Nanobody substitutions at a mixed acidic and nonpolar site on YccT

This site on YccT, a UPF0319 protein from Salmonella paratyphi A, mixes acidic side chains, exposed backbone and clusters of leucines. A binder has to cover the nonpolar surface while offering partners to the polar groups that it shields from water. All structures and binding outcomes described here are computed, and none has been measured.

Target sequence: TTLRLSNEVDLLVLDGKKVSSSLLRGAESIELENGPHQLVFRVEKTIRLPGNEERLYISPPLVISFDTQLISQVNFQLPRLENEREASHFNAAPRLALLDGDAMPIPVKLDILAITSTAKVVDYEIETERYNKSAKRASLPQFATMMADDSTLLSDVSELDTVPPQSQTLTEQRLKYCFRLADPQTRHHFLQWAEKQPPS

Starting nanobody: EVQLVESGGGVVQPGRSLRLSCAASGFTLSDYAMHWVRQAPGKGLEWIGNIRSDGSLNYNPSLKSLVTISRDDSTNTLYLQMNSLRAEDTAIYYCARLEISVSKGISGYWGKGTLVTVSS

The predicted pose of the binder on its target:
Amino acid sequence: TTLRLSNEVDLLVLDGKKVSSSLLRGAESIELENGPHQLVFRVEKTIRLPGNEERLYISPPLVISFDTQLISQVNFQLPRLENEREASHFNAAPRLALLDGDAMPIPVKLDILAITSTAKVVDYEIETERYNKSAKRASLPQFATMMADDSTLLSDVSELDTVPPQSQTLTEQRLKYCFRLADPQTRHHFLQWAEKQPPS
Amino acid sequence: EVQLVESGGGVVQPGRSLRLSCAASGFTLSDYAMHWVRQAPGKGLEWIGNIRSDGSLNYNPSLKSLVTISRDDSTNTLYLQMNSLRAEDTAIYYCARLEISVSKGISGYWGKGTLVTVSS
């Protein structure tokens, strides 16, 4: 399933994992497996002020959960956000839709991500984990970080190979993607090579 | 057939500027997000930034003040402007049309790269 991102959506967490790669945050589209997904994001729009002035509106962090089963594409449908009154209404009671490839609404659960930390820099991955453990409207417990092996939760997509080892979930997903696309001979060669590699 | 060919690399003195080009063929460049990525000797890949199909720009925060990405749709060419070059900017520079999947990883079409050497 193809998730289409607009300039007005700043993606923070995808399926419980921090979007730590500028590459992934700048993506125009992201391929999702069929099934349940969760996004944490902010809506950013330029709005008009009195006197023909403008400012950038940035929403509170939002959580949306949905299922891509039988869906080929997911698009954001953002509400009209052109002035302070509309921004204030959205800020208090956010509403938006996700549309499929035929522009039909996808069933969603939407909520505001409650931030519990007082730190100046918010760790959205941790806040999302707490959210998913607390049985709220858009909670998906399968995307909470596992406590027993937190060293495998980092993503290496963020700077490709220029950052410390990331979550094995994203690395594993990349390996699986390449493996599924490879022809049978390449798959066999890769498996032979992989069996000879040290575990780490 | 999709092809990406980088050019404009070479030896350049520190403090100078350099513009790299990426000629695309086999597709319309403005229909896709296009990326610049570099690899320094003995290092991993470092994402520089992209230009989305609508013209919006995203940069690696650590490089944002040093680079500018642009696109010329009439020539189907992607550009990377680099300023105030330093020795650590020595790398092979790639342009790429990437496909990004949380479950499947990163793939797509890559050029062969162009080498930039920053040396006095």

In the starting model, the nanobody's CDR2 loop hydrogen-bonds to the target around Asn7 and from Gly26 to Glu28. Its CDR3 loop lies along the strand carrying target Glu31 and reaches Leu14 and Leu23, while its framework rests against target Ser22, Leu23 and Leu160. Each round is compared with the parent, the best design at that point.

Round 1 makes Ile106Leu + Ser107Lys in CDR3, and predicted affinity falls. In the parent, binder Ile106 sits against target Leu23 and Leu160, while Ser107 has no lasting partner. The variant cannot be placed reliably, so its contacts are unknown. Altered branching at 106 or the added charge at 107 could be responsible, and neither substitution is kept.

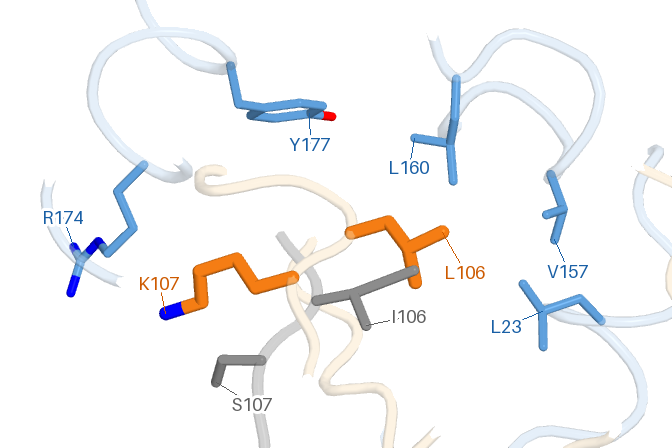
Ile106Leu + Ser107Lys, with old side chains in gray, new ones in orange, and target Leu23, Val157, Leu160, Arg174 and Tyr177 in blue. These views use one predicted model apiece and draw its polar contacts as dashes; the text counts only contacts that most of the models share.

In round 2, Ser53Asn in CDR2 is predicted to impair binding. Binder Ser53 hydrogen-bonds to target Glu28 through both its backbone and its hydroxyl. Asparagine is also polar, but its longer side chain probably cannot reproduce that close arrangement. The model finds no dependable pose for it, and serine stays.

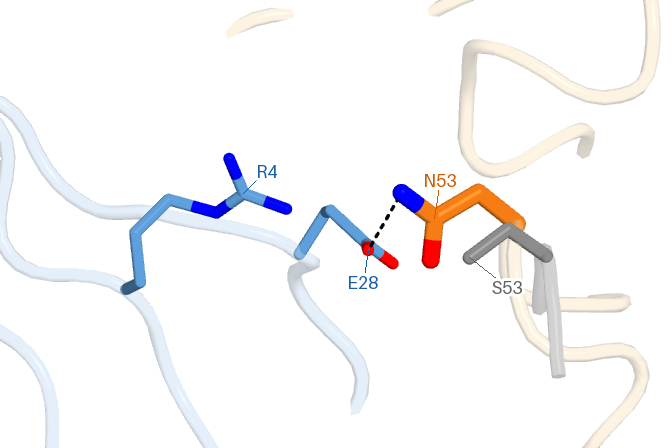
Ser53Asn beside target Arg4 and Glu28.

Round 3 tries Ser103Arg in CDR3, giving a poorer predicted binder. The binder's serine lies against target Glu33 and hydrogen-bonds to it. Arginine could in principle pair with that acid, but the variant's placement is uncertain, and the contacts do not explain the loss. The parent is unchanged.

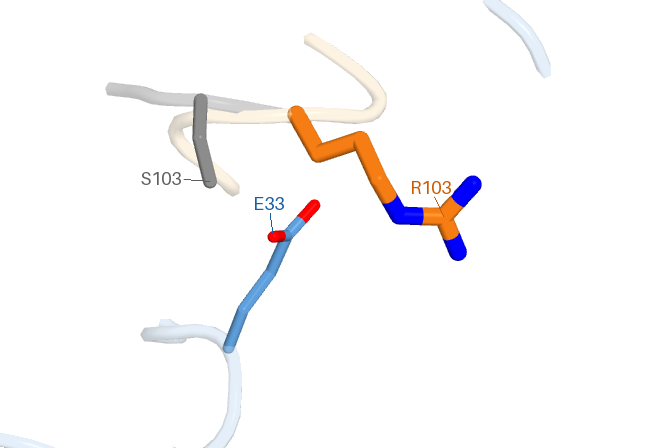
Ser103Arg near target Glu33, with the old binder laid onto the new pose.

With Glu99Leu in CDR3, round 4 sees predicted affinity rise sharply. Binder Glu99 has no steady contact, whereas leucine packs against target Glu31. The likely benefit is that a negative charge leaves an acidic neighborhood and a nonpolar side chain covers the carbon portion of the target's glutamate. As the pose shifts, binder Lys104 gains a salt bridge to target Glu33, and binder Arg52 loses its hydrogen bond to the backbone of target Leu5. This variant becomes the parent.

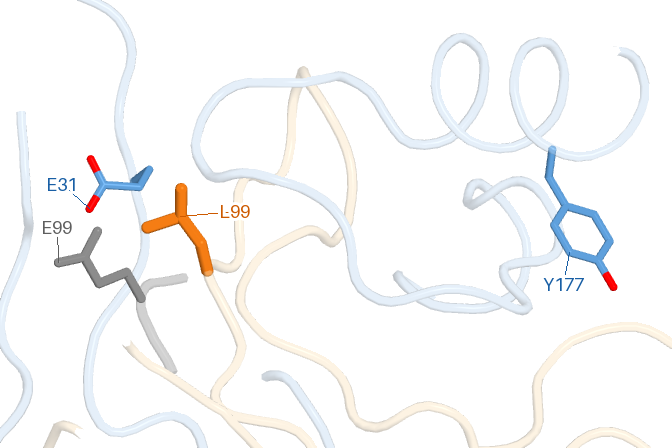
Glu99Leu with target Glu31 and Tyr177.

Round 5 introduces Asn58Phe in CDR2 and leaves predicted affinity about the same. Both side chains rest on target Gly26, so the ring finds no new partner. The binder shifts, gaining contacts with target Ser158, Gln166 and Ser167, but its Lys104 loses the salt bridge and its Ile106 leaves target Leu23 and Leu154. These changes may cancel, and the substitution is not adopted.

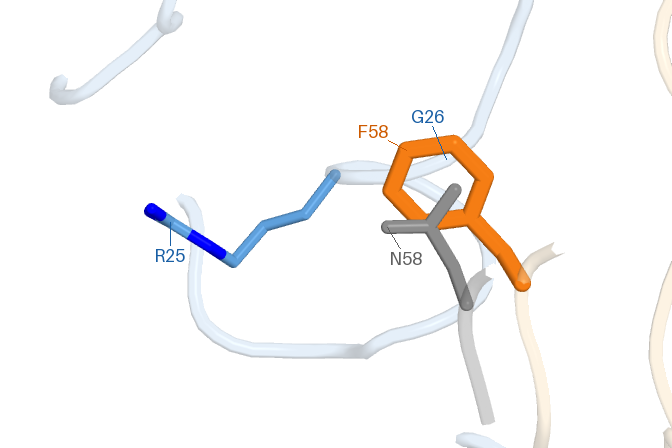
Asn58Phe beside target Arg25 and Gly26.

In round 6, Asn58Phe + Ser103Arg comes out level with the parent in the prediction. The phenylalanine covers target Arg25 and Gly26, and the arginine replaces serine's hydrogen bond to target Glu33 with a salt bridge. However, binder Lys104 loses its own bridge to that acid, so one ion pair merely replaces another. The shifted pose also brings binder Asp54 close to the like charge of target Glu28. The parent stands.

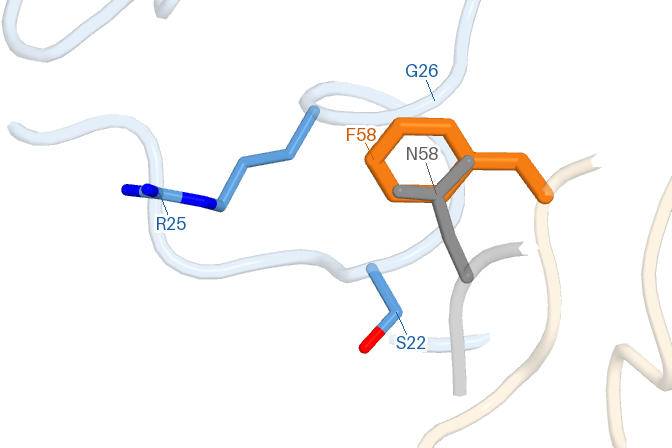
Asn58Phe with target Ser22, Arg25 and Gly26.

Round 7 combines Ile100Val + Val102Tyr in CDR3 and is predicted to be very harmful. Binder Ile100 touches target Leu23 and Leu153 and pairs its backbone with that of Glu31, while binder Val102 meets target Leu14 and Leu24. Shortening one side chain and enlarging the other plausibly spoils the fit against these leucines, although their effects cannot be separated. No reliable pose emerges, and both are dropped.

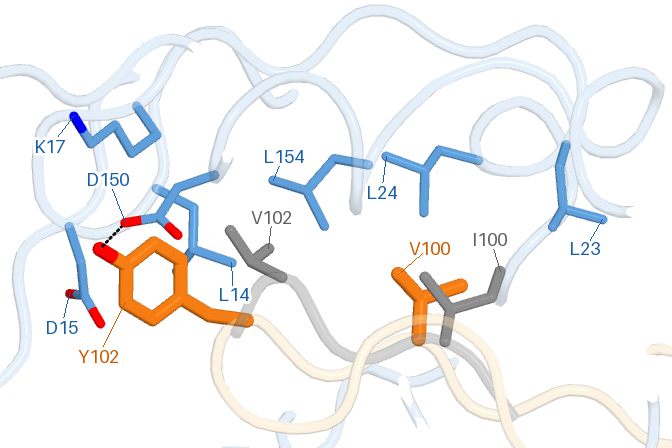
Ile100Val + Val102Tyr among target residues including Leu14, Leu23, Leu24 and Leu154.

Ile100Arg + Ser103Arg, in round 8, comes out far behind in the prediction. The parent's leucine contacts at binder position 100 and its hydrogen bond from position 103 to target Glu33 give way to an unresolved interface. Since Arg103 is tolerated in round 6, suspicion falls on Arg100, which would bring a charge into a nonpolar patch. The pair is discarded.

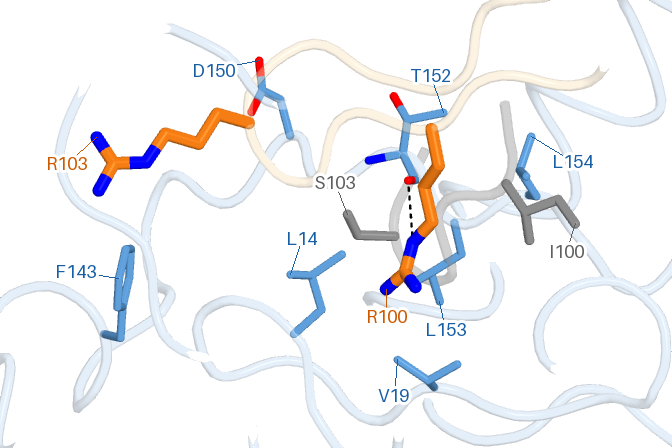
Ile100Arg + Ser103Arg with target residues including Leu14, Asp150, Leu153 and Leu154, the old binder overlaid on the new pose.

Round 9 makes Ile100Pro alone, and predicted affinity falls steeply. Proline has less reach than isoleucine toward target Leu23 and Leu153, and its ring restricts the backbone just where the binder pairs with target Glu31. Either effect could matter, but there is no trustworthy pose to distinguish them. Isoleucine remains.

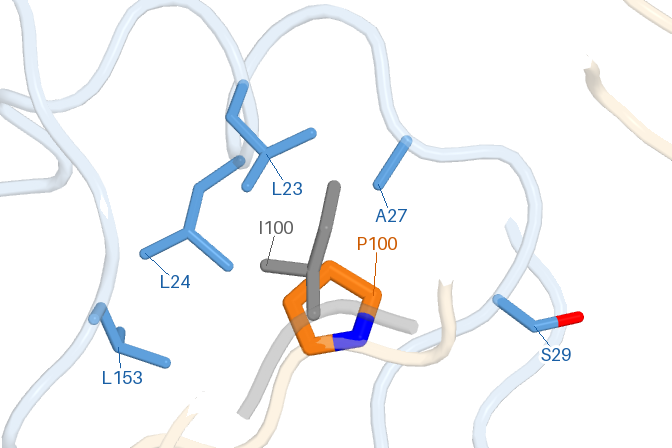
Ile100Pro with target Leu23, Leu24, Ala27, Ser29 and Leu153.

In round 10, Ser107Arg in CDR3 is predicted to impair binding. Where serine has no steady contact, arginine forms salt bridges with target Asp156 and Glu172 and lies against Thr169, in a shifted pose. These apparently favorable contacts do not account for the result, though exposed ion pairs often repay little of the cost of desolvating and ordering a long side chain. The parent keeps serine.

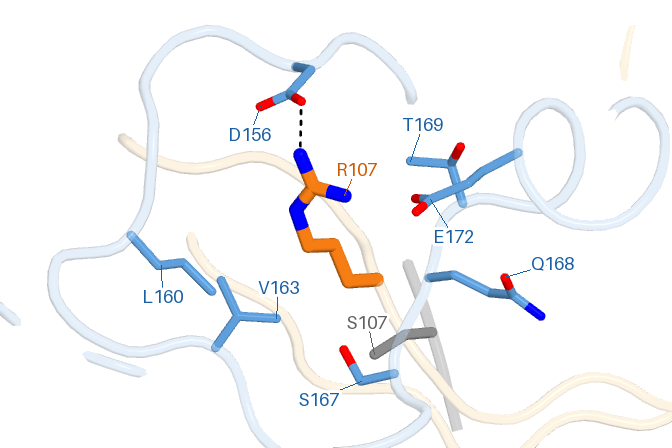
Ser107Arg with target residues including Asp156, Thr169 and Glu172.

Round 11 changes the end of CDR3 with Gly108Leu + Tyr109Trp, yielding a much poorer predicted binder. Binder Gly108 only grazes target Pro164, and binder Tyr109 both contacts and hydrogen-bonds to target Gln166. The pair adds bulk while removing glycine's flexibility and tyrosine's hydroxyl. Any of these might explain why the model cannot settle on a pose, and neither substitution is carried forward.

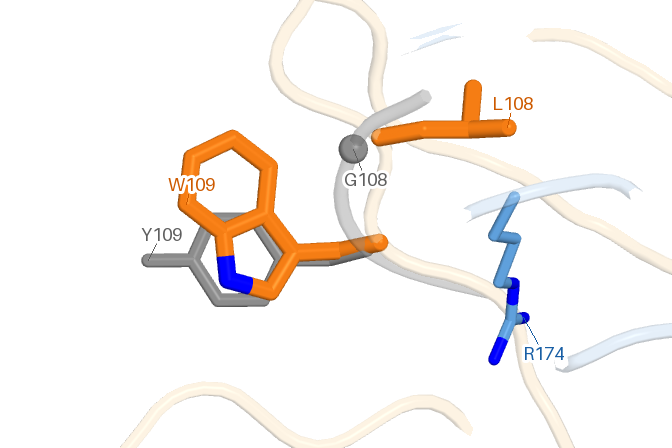
Gly108Leu + Tyr109Trp near target Arg174, with the old binder superimposed on the new pose.

For round 12, Leu57Thr + Ile100Pro is predicted to impair binding severely. Binder Leu57, in CDR2, has no regular target partner, whereas Ile100 holds target Leu23, Leu153 and the Glu31 backbone. The variant has no credible placement and is set aside. Proline alone produces a large loss in round 9, so this shows only that threonine does not rescue it.

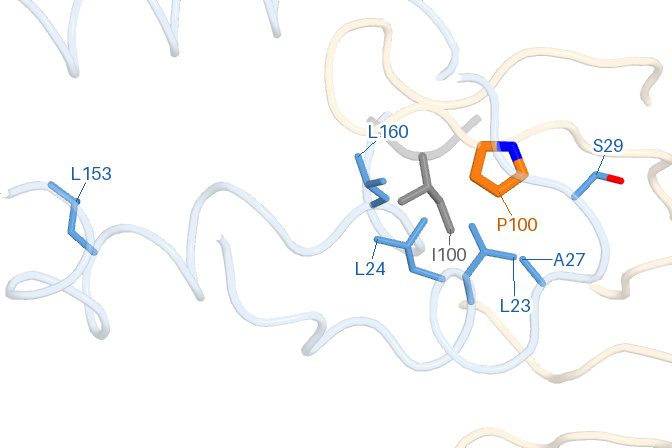
Ile100Pro with target residues including Leu23, Leu24, Leu153 and Leu160.

Round 13 applies Ser103Arg alone to the Leu99 parent, where it is predicted to be harmless but no help. Arginine lies against target Glu33 without serine's hydrogen bond, and binder Lys104 loses its salt bridge as the framework gains contacts with target Leu160 and Asp161. Serine is retained. The contrast with round 3 suggests that this substitution's effect depends on the surrounding sequence and pose.

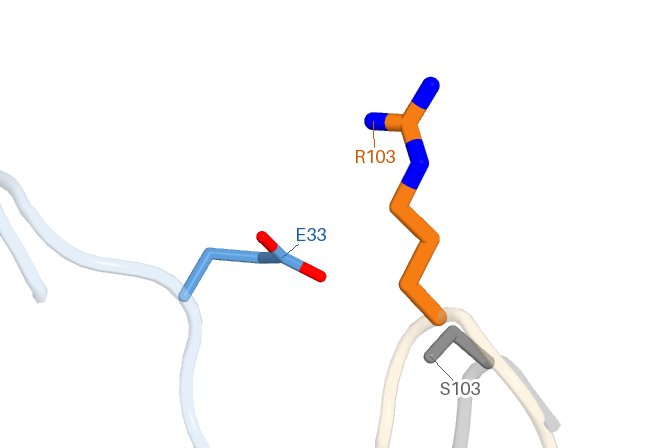
Ser103Arg beside target Glu33.

With Gly105Ser in CDR3, round 14 comes out far behind in the prediction. Binder Gly105 only brushes target Leu153, and the serine variant cannot be positioned with confidence, so contacts say little. The loop may need a backbone conformation that favors glycine, or there may be no room for a side chain. Glycine stays.

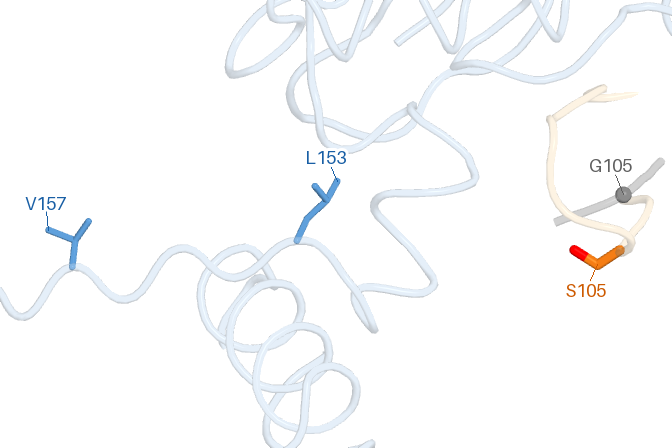
Gly105Ser with target Leu153 and Val157.

Round 15 makes Arg52Trp + Asn58Phe in CDR2 and is predicted to improve binding. Binder Arg52 hydrogen-bonds to the backbone of target Gly26 and Ala27 and touches Glu28. Tryptophan keeps the bond to Gly26 and spreads across the target from Leu5 to Asn7 and from Gly26 to Glu28. A flat ring with its own hydrogen-bond donor seems well suited to this exposed backbone.

Binder Phe58 adds target Asn7 to the existing Gly26 contact, and binder Ser56 gains a hydrogen bond to the same asparagine, while the Lys104 salt bridge disappears. Because Asn58Phe alone is neutral in round 5, the gain appears to require tryptophan, though the phenylalanine may assist it. Both enter the new parent.

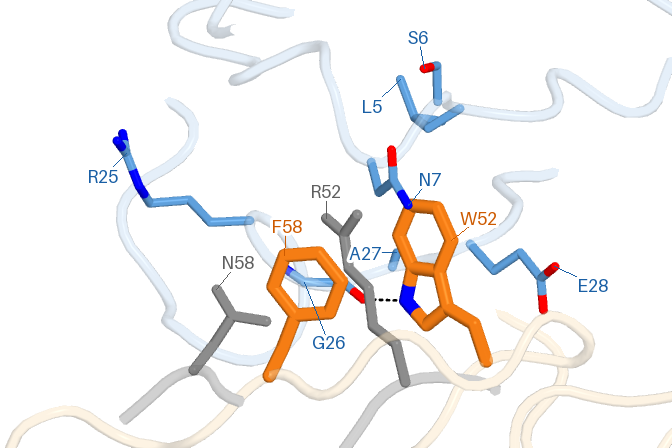
Arg52Trp + Asn58Phe against target Leu5 to Asn7 and Arg25 to Glu28.

In round 16, Trp52Ile makes predicted affinity fall sharply. Isoleucine is hydrophobic, but it lacks both the broad face that spans the two target segments and the ring NH that can bond to target Gly26. No convincing pose is found, which suggests that nonpolar character alone is insufficient here. Tryptophan is kept.

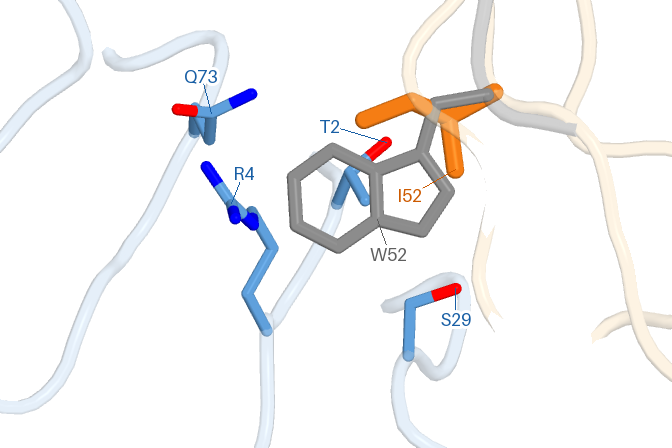
Trp52Ile with target Thr2, Arg4, Ser29 and Gln73, the old binder laid onto the new pose.

Round 17 tries Trp52Arg + Ile100Pro, a far poorer predicted binder. Arginine hydrogen-bonds to the backbone of target Leu5, Ser6, Gly26 and Ala27 but gives up most of tryptophan's packing. Proline touches target Leu23 and Leu24 and retains a backbone bond to Glu31, so simple loss of that pairing is not the explanation. In the shifted pose, binder Ser56 and Phe58 leave target Asn7, and binder Leu99 leaves target Glu31. Both substitutions may contribute, and neither is kept.

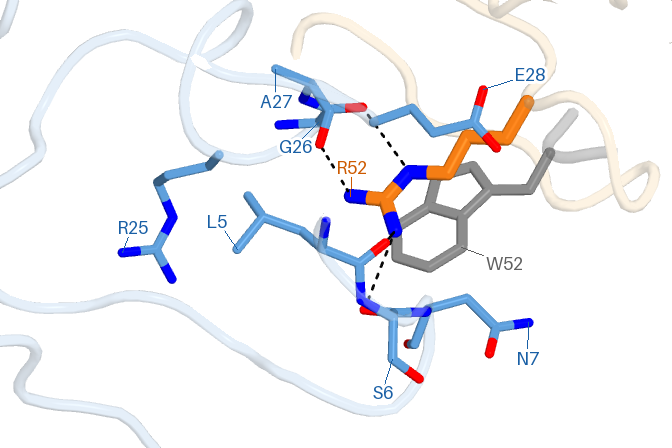
Trp52Arg against target Leu5 to Asn7 and Arg25 to Glu28.

Ile100Ser, in round 18, is predicted to be very harmful. Serine could still offer its backbone to target Glu31, but it is too small and polar to replace isoleucine against target Leu23. The variant's pose is unresolved and the parent stands. Together with the other replacements, this points to a need for isoleucine's nonpolar bulk and shape.

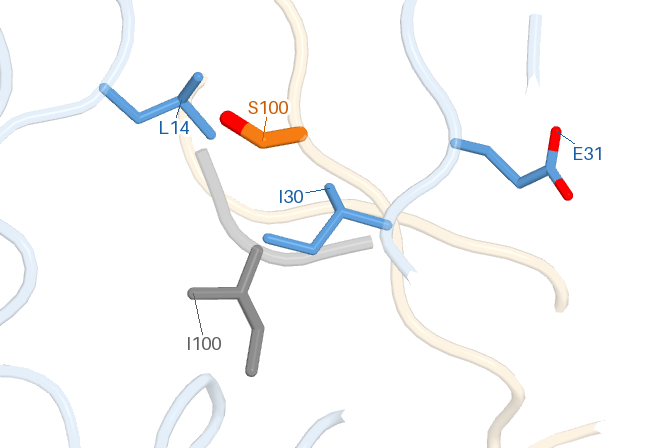
Ile100Ser with target Leu14, Ile30 and Glu31, the old binder overlaid on the new pose.

Round 19 makes Lys104Met in CDR3, and predicted affinity rises. In this parent the lysine has no steady partner, whereas methionine packs against target Arg174 and Cys178 on a helix. An uncharged, flexible side chain can probably approach that arginine without the repulsion that lysine would meet. The pose also shifts, bringing binder Val37 and Leu45 onto target Val157 and giving the backbone of binder Leu4 a hydrogen bond to target Gln166. The substitution is kept.

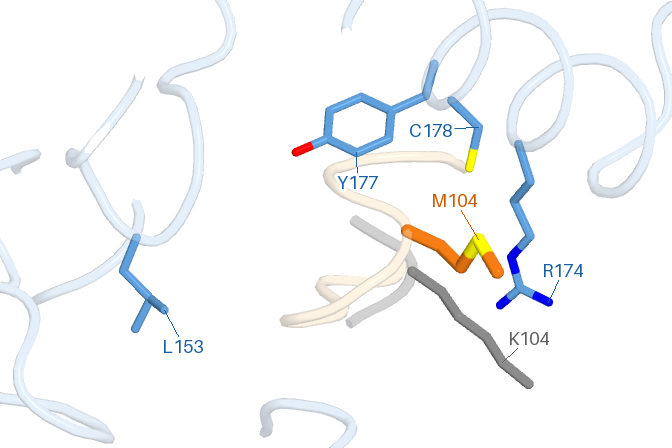
Lys104Met with target Leu153, Arg174, Tyr177 and Cys178.

The best design overall carries Arg52Trp + Asn58Phe + Glu99Leu + Lys104Met. It is a far better predicted binder than the starting nanobody, and its interface is modelled with confidence.

Final sequence: EVQLVESGGGVVQPGRSLRLSCAASGFTLSDYAMHWVRQAPGKGLEWIGNIWSDGSLFYNPSLKSLVTISRDDSTNTLYLQMNSLRAEDTAIYYCARLLISVSMGISGYWGKGTLVTVSS

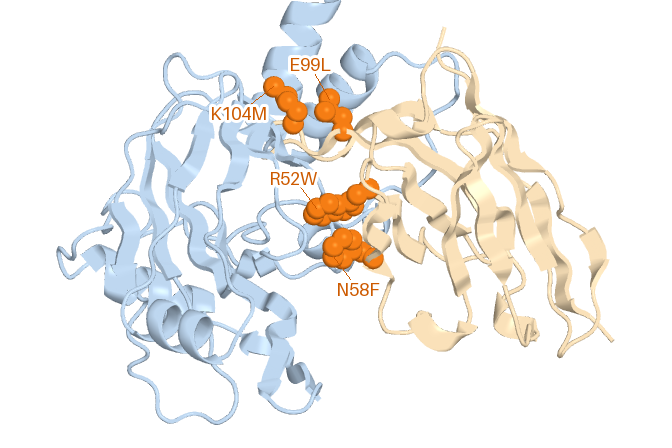
The whole final complex, with the target in pale blue, the binder in pale orange and the side chains that differ from the start as orange spheres.

Against this target, the predictions favor a largely nonpolar CDR3 whose backbone pairs with the strand at target Glu31. Binder Ile100 and Val102 make that pairing and cover the neighboring leucines. Leucine is preferred to an acid at binder position 99, and methionine to lysine at 104. In CDR2, they favor a broad aromatic hydrogen-bond donor at 52 and a small hydroxyl at 53 for target Glu28, with phenylalanine acceptable at 58. Framework residues Val37, Leu45, Trp47 and Trp110 supply further modelled packing, although no round varies them.

The predictions argue against a small, charged or rigid replacement for binder Ile100, against isoleucine at 52, and against serine in place of Gly105. They also suggest caution at binder positions 102, 106, 108 and 109, where the evidence comes only from paired substitutions. Adding arginine at 103 or 107 brings no predicted gain even when salt bridges form. Despite the site's acidic residues, the predictions favor well-fitted, uncharged side chains that preserve the hydrogen bonds to the target's backbone.